Side-chain swaps in a nanobody against a Methylomonas plasmid stabilization protein

The target is a plasmid stabilization protein from Methylomonas: MVIWTPRARTDLKAIHDYIAQDSPLTAKRIIRELIQKTDSLLVSPYLGKKVPEFEQQELREIGVHSWRIIYQIKFNQAYVVTVVHKRRDFKNSDLSIDQ

The starting nanobody, numbered sequentially along its chain, is: EVQLLESGGGEVQPGGSLRLSCAASGFTVSTQAMSWYRQAPGKQREWVSTILSDGSTYYAESVKGRFTISRDNAKNTLYLQMSSLRAEDTAVYYCAAKVWMIDWDNFKLDLNTMYWGQGTLVTVKP

Backbone model:
């Protein structure tokens, strides 16, 4: 199963709202594509590349356009931790998951 | 309301074939990841096959080469074509969908819900 954390859902809203200022249709398309891309993790959770900055944390990423979908594998399930722009540095604070 | 209804189960001889169907309502099968699972008596439910929205298909090793997942978007229906059936394929087969729903007006996301059908029994006679 693929689980979207509260942080990752907040990121989707921020992405949507930013794009929708210029194009509401583009915003909806991008959100659908981000969600849709994570469906592949249902069958292949190790599909994404390891995140080089934090190899010891078993974080992985898959990309859609300019976005990085950062996820972690726990209990044989993919947890989407955050969605960030590929030019944005993300930090340990971005990796916090509500328990 | 999301509903999944399986059909096509029955009794078959070893080496035989069956085609299972899963009629979907409340969502469009072409936009969601859809799967088949099965549960033999006294065993845990196990994954069989998945088709993703982009048409990519995946199979458990135990059924690879014998089963084919597909969908008919016009009928909003998922299929499992089973061939070369064996006694170990005897199980209740379940259609499942991970249906992500978005309420754009309120930006409410339902991303973590898995829907299941009632199941259809496949029996491969000894």
């Amino acid at each position: 199963m693929v689980i979207w954390t509260p942080r990752a859902r907040t990121d989707l809203k921020a992405i949507h709202d930013y794009i929708a200022q210029d194009s509401p249709l583009t915003a909806k398309r991008i959100i659908r594509e981000l969600i849709q891309k994570t469906d592949s993790l249902l069958v292949s959770p190790y599909l994404g590349k390891k995140v080089p900055e934090f190899e010891q944390q078993e974080l992985r990423e898959i990309g859609v356009h300019s976005w990085r979908i950062i996820y972690q594998i726990k209990f044989n399930q993919a947890y989407v931790v955050t969605v960030v722009h590929k030019r944005r540095d993300f930090k340990n604070s971005d990796l916090s998951i509500d328990q | 309301e999301v509903q999944l209804l399986e059909s096509g189960g029955g009794e078959v001889q070893p080496g035989g074939s069956l085609r299972l169907s899963c009629a979907a309502s409340g969502f469009t099968v072409s936009t969601q990841a859809m799967s088949w699972y099965r549960q033999a008596p006294g065993k845990q439910r196990e994954w069989v096959s998945t088709i993703l929205s982009d048409g990519s298909t995946y199979y458990a090793e135990s059924v690879k080469g014998r089963f084919t997942i597909s969908r008919d978007n016009a009928k909003n229906t998922l299929y499992l074509q089973m061939s070369s059936l064996r006694a170990e394929d005897t199980a209740v087969y379940y259609c499942a969908a991970k249906v992500w729903m978005i309420d754009w007006d309120n930006f409410k996301l339902d991303l973590n819900t898995m829907y299941w059908g009632q199941g259809t029994l496949v029996t491969v006679k000894p």

All structures and outcomes here are computed predictions, and none has been measured.

The first variant applies T31N+S53H+L111R to the starting nanobody, which is the template until something improves on it. Binder T31 grazes target Q36, S53 hydrogen-bonds to it, and L111 lies against target W4, R9 and I35. This form is predicted to grip the target less tightly. N31 and H53 both reach target Q36, but R111 finds no lasting partner, and neighboring N112 loses its hydrogen bond to the target backbone. A positive charge probably sits poorly in a greasy patch beside target R9.

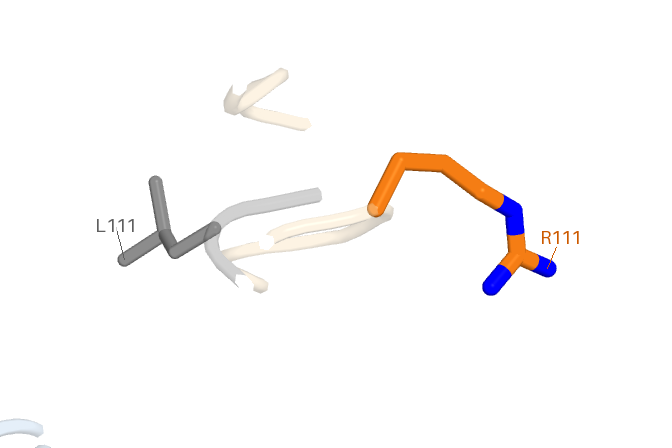
L111R, with the old binder overlaid on the new model; in close-ups the old side chain is gray, the new one orange, and target residues, when near enough to draw, blue. In every panel, a dashed line is a polar contact in that particular model; some don't hold up in repeat predictions, and the text doesn't count them.

In L52N+Y58V+N112P+T113P, the old L52 touches target D39 and S40, Y58 touches target V43, N112 bonds to the backbone of target W4, and T113 brushes target M1. Once the swaps are made, the predicted interaction is severely undermined. No reliable bound arrangement emerges, so contacts cannot explain the result. Prolines restrict the backbone and may distort CDR3, the binder's third binding loop.

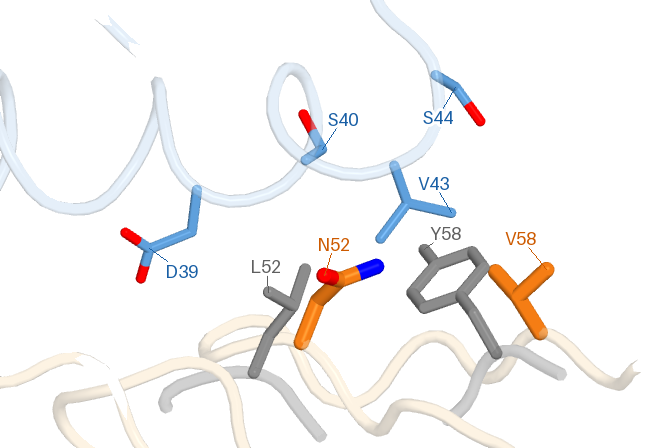
L52N and Y58V beside target D39, S40, V43 and S44.

W104D+F107D replaces two CDR3 rings: W104 rests on target H16, K28, I31 and R32, and F107 on target L12, K13 and H16. When this pair is modeled, the complex is destabilized. Neither aspartate keeps a steady contact, despite the positive charges nearby. Lysine and arginine have long hydrocarbon stems, and this patch seems to favor having them covered over having its charges matched.

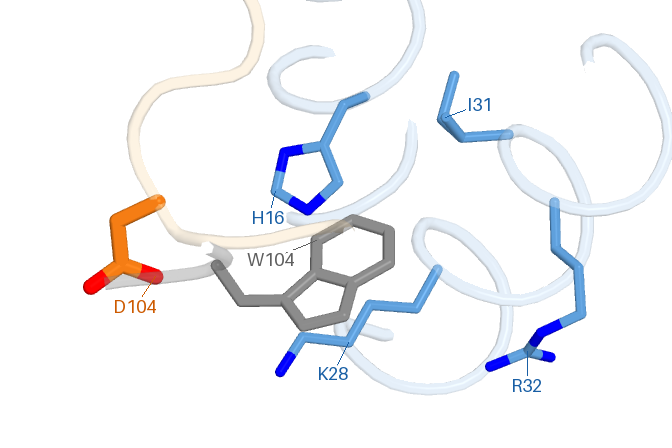
W104D with target H16, K28, I31 and R32.

L52E+S53D+Y58K alters CDR2, where the old residues meet target D39 and S40, Q36, and V43 respectively. This form is expected to hold the target far less tightly. It cannot be placed with confidence, so any reason is tentative: the new acids may repel target D39, and lysine may cover target V43 poorly.

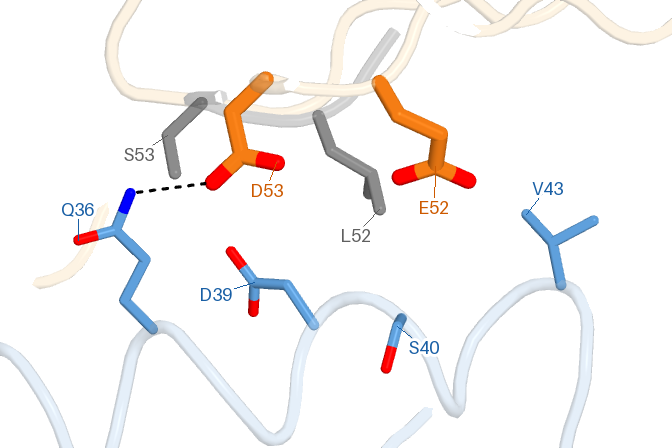
L52E and S53D near target Q36, D39, S40 and V43.

S53Q+W104D+N112M changes the serine bonded to target Q36, the ring over target I31 and its neighbors, and the asparagine beside target I3 and W4. With these swaps, the computed interaction is greatly weakened, and no trustworthy complex emerges. Losing the ring at binder position 104 is again a plausible cause, though the other swaps may add to it.

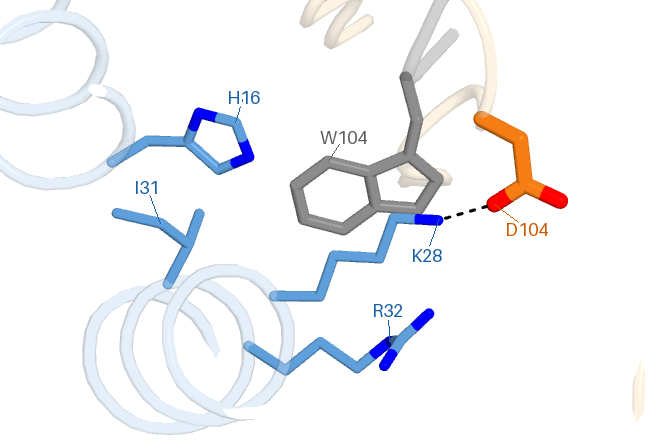
W104D alongside target H16, K28, I31 and R32.

Next is W100Y+F107L+L111D. Binder W100 touches target I35 and Q36 and hydrogen-bonds to target D39, F107 covers target L12, K13 and H16, and L111 meets target W4, R9 and I35. The modeled complex is strongly destabilized. Y100 keeps only target I35, L107 lets go of target L12, and D111 trades its nonpolar contacts for a salt bridge with target R9. That charge pair apparently cannot repay the combined losses.

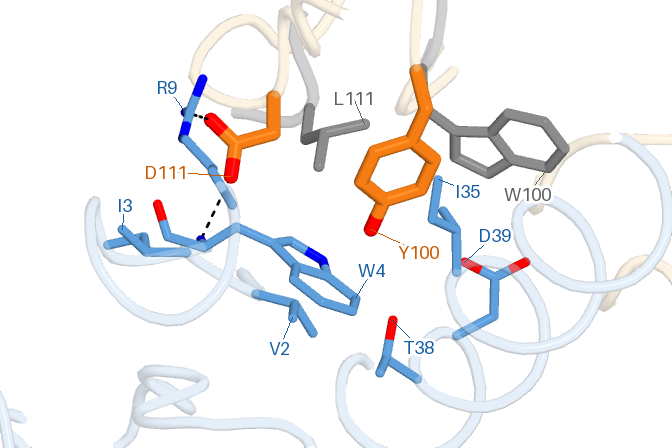
W100Y and L111D among target residues including W4, R9, I35 and D39.

K98R+W104F replaces a lysine lying on target V2 and L42 and the tryptophan on target H16, K28, I31 and R32. This form is predicted to grip about as tightly as the template, which stays unchanged. F104 keeps all the tryptophan's partners, suggesting that a smaller ring suffices. R98 forms a salt bridge with target D39 while W100 loses its hydrogen bond there, perhaps an even trade.

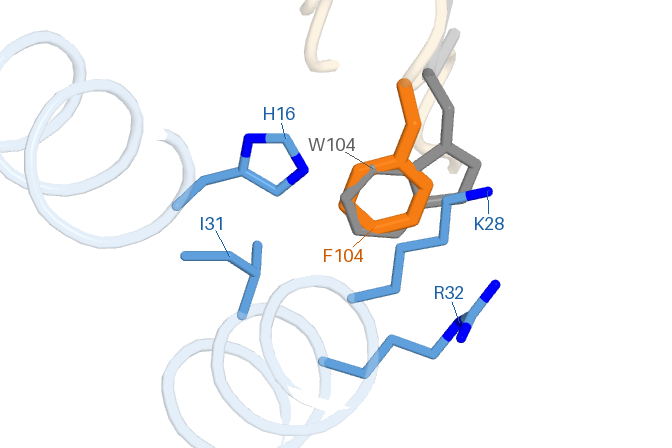
W104F facing target H16, K28, I31 and R32.

L52V+W104P+F107T+L109G changes the leucine on target D39 and S40, both rings around target H16, and the leucine on target R9 and L12. Once these swaps are made, the predicted interaction is badly undermined. V52 retains only target D39, P104 merely skims the surface, and T107 and G109 make no lasting contact. Stripping so much nonpolar surface from CDR3 is the likely cost.

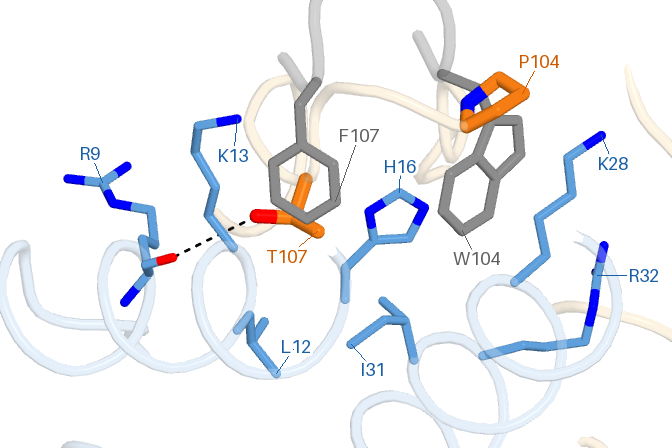
W104P and F107T with target residues including L12, K13, H16, K28 and I31.

A33S+K98R+W104F+M114F repeats the earlier swaps at the lysine on target V2 and L42 and the tryptophan over target I31. It adds changes at binder A33, which touches target D39, and M114, which has no steady partner. In the model, the complex is about as stable as before. S33 and R98 both bond to target D39, but W100 no longer does, so they may be competing for it. F104 again preserves the ring contacts, and F114 stays unengaged.

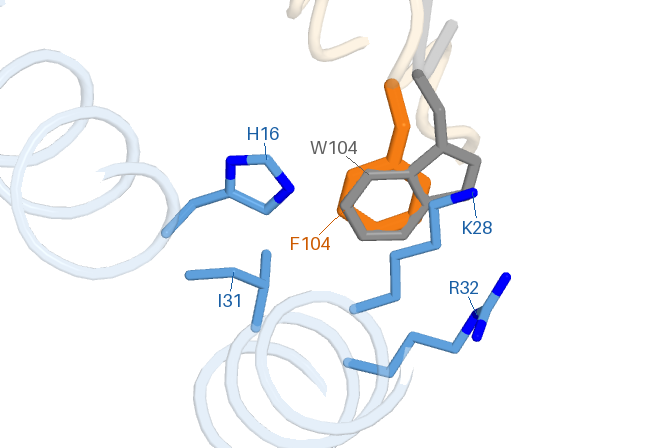
W104F next to target H16, K28, I31 and R32.

A33S+W104F+T113N changes that same alanine on target D39 and tryptophan over target I31, plus the threonine grazing target M1. This form is expected to bind about as tightly as the template, so it is not carried forward. S33 adds a hydrogen bond to target D39, while F104 and N113 behave like their predecessors. A new hydrogen bond need not bring a gain, possibly because both partners must give up water to make it.

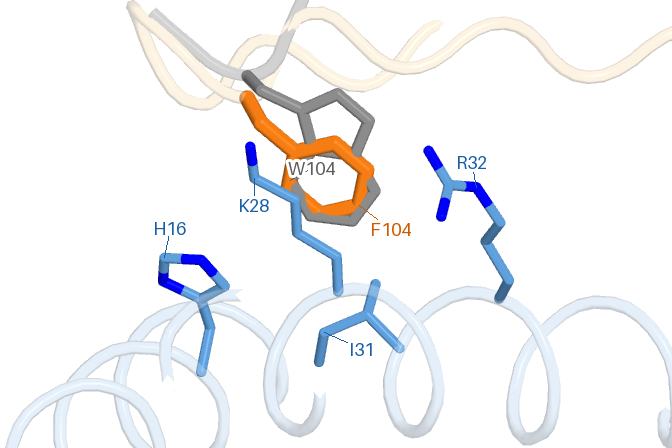
W104F set against target H16, K28, I31 and R32.

T50L+W104Q replaces a threonine touching target V43 and the ring spanning target H16, K28, I31 and R32. With both in place, the computed interaction is undermined. Q104 only brushes target H16 and K28, L50 settles on target L42, and binder W47 loses target V43. The result fits a need for a ring at 104, although the two swaps are not tested separately.

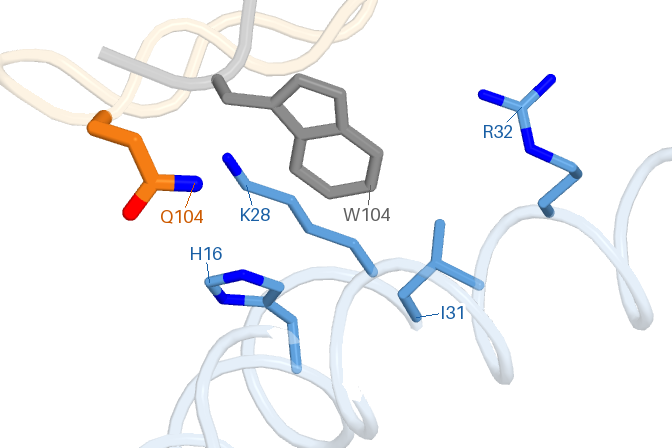
W104Q with target H16, K28, I31 and R32.

In L52N+F107L, the old leucine contacts target D39 and S40, and the old phenylalanine contacts target L12, K13 and H16. When the pair is modeled, the complex is destabilized. N52 loses target S40, L107 loses target L12, and the bond from binder W100 to target D39 disappears. Leucine is nonpolar, but it may lack the reach of the ring.

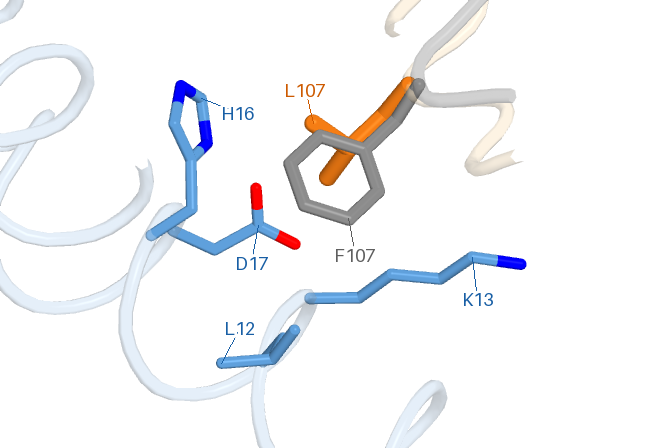
F107L beside target L12, K13, H16 and D17.

Y58F+W100H replaces the tyrosine on target V43 and the tryptophan that touches target I35 and Q36 and bonds to target D39. This form is predicted to grip more tightly, and it becomes the template. F58 still covers target V43, so the hydroxyl appears dispensable. H100 keeps target I35 and both nestles against and hydrogen-bonds to target D39. A compact ring with an NH donor may fit better here, though either swap could be responsible.

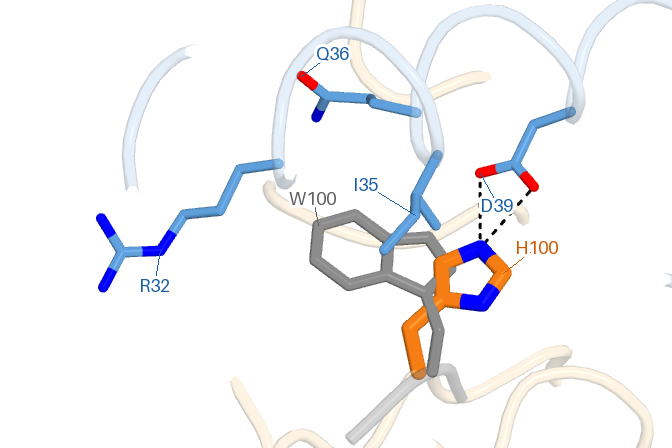
W100H near target R32, I35, Q36 and D39.

On this template comes K98L+M101W+W104F+K108N. Binder K98 now touches target M1, V2 and L42, W104 covers its usual patch around target I31, and M101 and K108 have no steady partners. Once the swaps are made, the predicted interaction is strengthened, and all are carried forward. L98 keeps only target L42, F104 retains the ring contacts, and W101 and N108 remain unengaged. Elsewhere, binder I102 gains target I35, F107 gains target I31 and L109 makes a backbone hydrogen bond to target R9, while N112 releases target I3 and W4. CDR3 may be settling differently, but the contacts do not single out a cause.

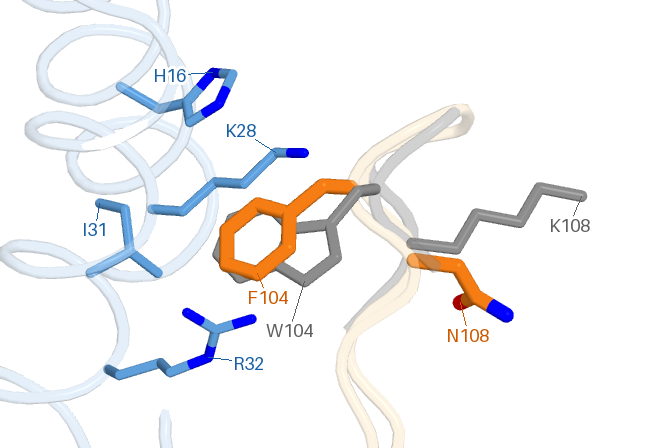
W104F and K108N, with target H16, K28, I31 and R32.

A33T+T50L+V99I changes the alanine on target D39, the threonine on target V43, and a valine without a steady target contact. The modeled complex is stabilized, making this the new template. T33 both touches and hydrogen-bonds to target D39, L50 lies on target V43, and I99 stays out of contact. Binder S53 bonds to target Q36, D54 forms a salt bridge with target K37, and F58 reaches target S40. The slightly larger side chains may together seat CDR2 more snugly. T50L also appeared with W104Q in a variant predicted to bind more weakly, so one combination is not enough to judge a swap.

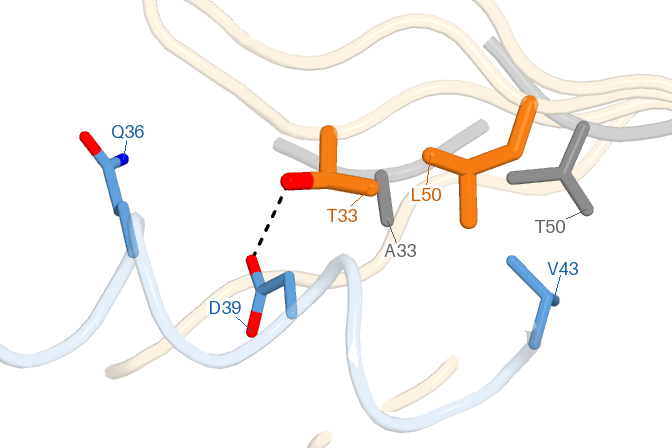
A33T and T50L beside target Q36, D39 and V43.

Q32Y+T33K+H100N+F107Q changes a glutamine grazing target Q36, both residues bonded to target D39, and the ring on target L12, K13, H16 and I31. This form is predicted to grip far less tightly, so the template stands. No dependable bound structure emerges. Lysine may be too long for position 33 despite its complementary charge, and glutamine probably cannot replace the ring at 107.

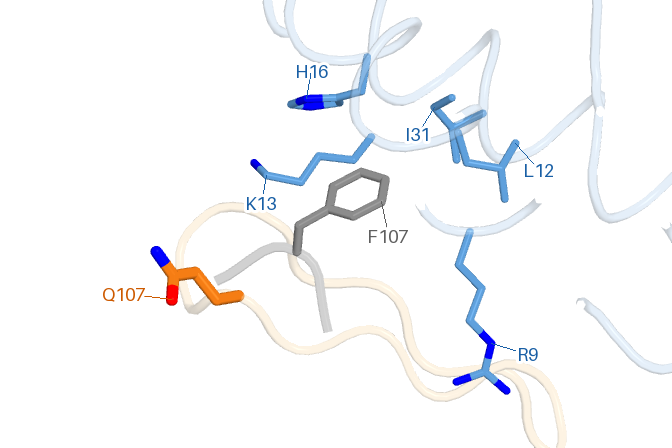
F107Q with target R9, L12, K13, H16 and I31.

The best design carries A33T+T50L+Y58F+K98L+V99I+W100H+M101W+W104F+K108N. It has a confidently modeled interface and is predicted to bind far better than the starting nanobody: EVQLLESGGGEVQPGGSLRLSCAASGFTVSTQTMSWYRQAPGKQREWVSLILSDGSTFYAESVKGRFTISRDNAKNTLYLQMSSLRAEDTAVYYCAALIHWIDFDNFNLDLNTMYWGQGTLVTVKP

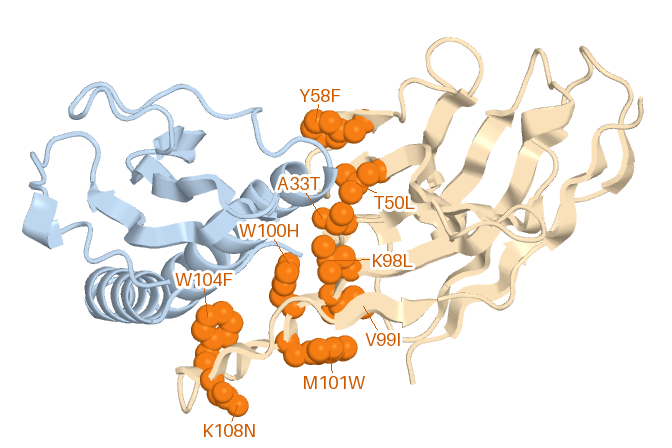
The whole final complex, with the target pale blue, the binder pale orange, and side chains that differ from the start as orange spheres.

Against this target, the predictions favor a CDR3 that lays nonpolar side chains across the helices. That means an aromatic ring at binder position 104, either phenylalanine or tryptophan, over target H16, K28, I31 and R32, and phenylalanine at 107 reaching target L12. It also means leucines at 109 and 111 around target R9, and isoleucine at 102 on target I35. Target D39 is best served by compact hydrogen-bond donors, as in binder T33 and H100. Target V43 suits a nonpolar cover of binder W47, L50 and F58, with L52 nearby and with S53 and D54 meeting target Q36 and K37.

The predictions disfavor variants with polar residues or proline in place of the rings at 104 and 107, charges at 111, acids at 52 and 53, or prolines at 112 and 113. Because the swaps come in groups, each of these preferences is an inference. The broadest is that the target's lysine- and arginine-rich patch appears to prefer a well-fitted ring to an opposite charge.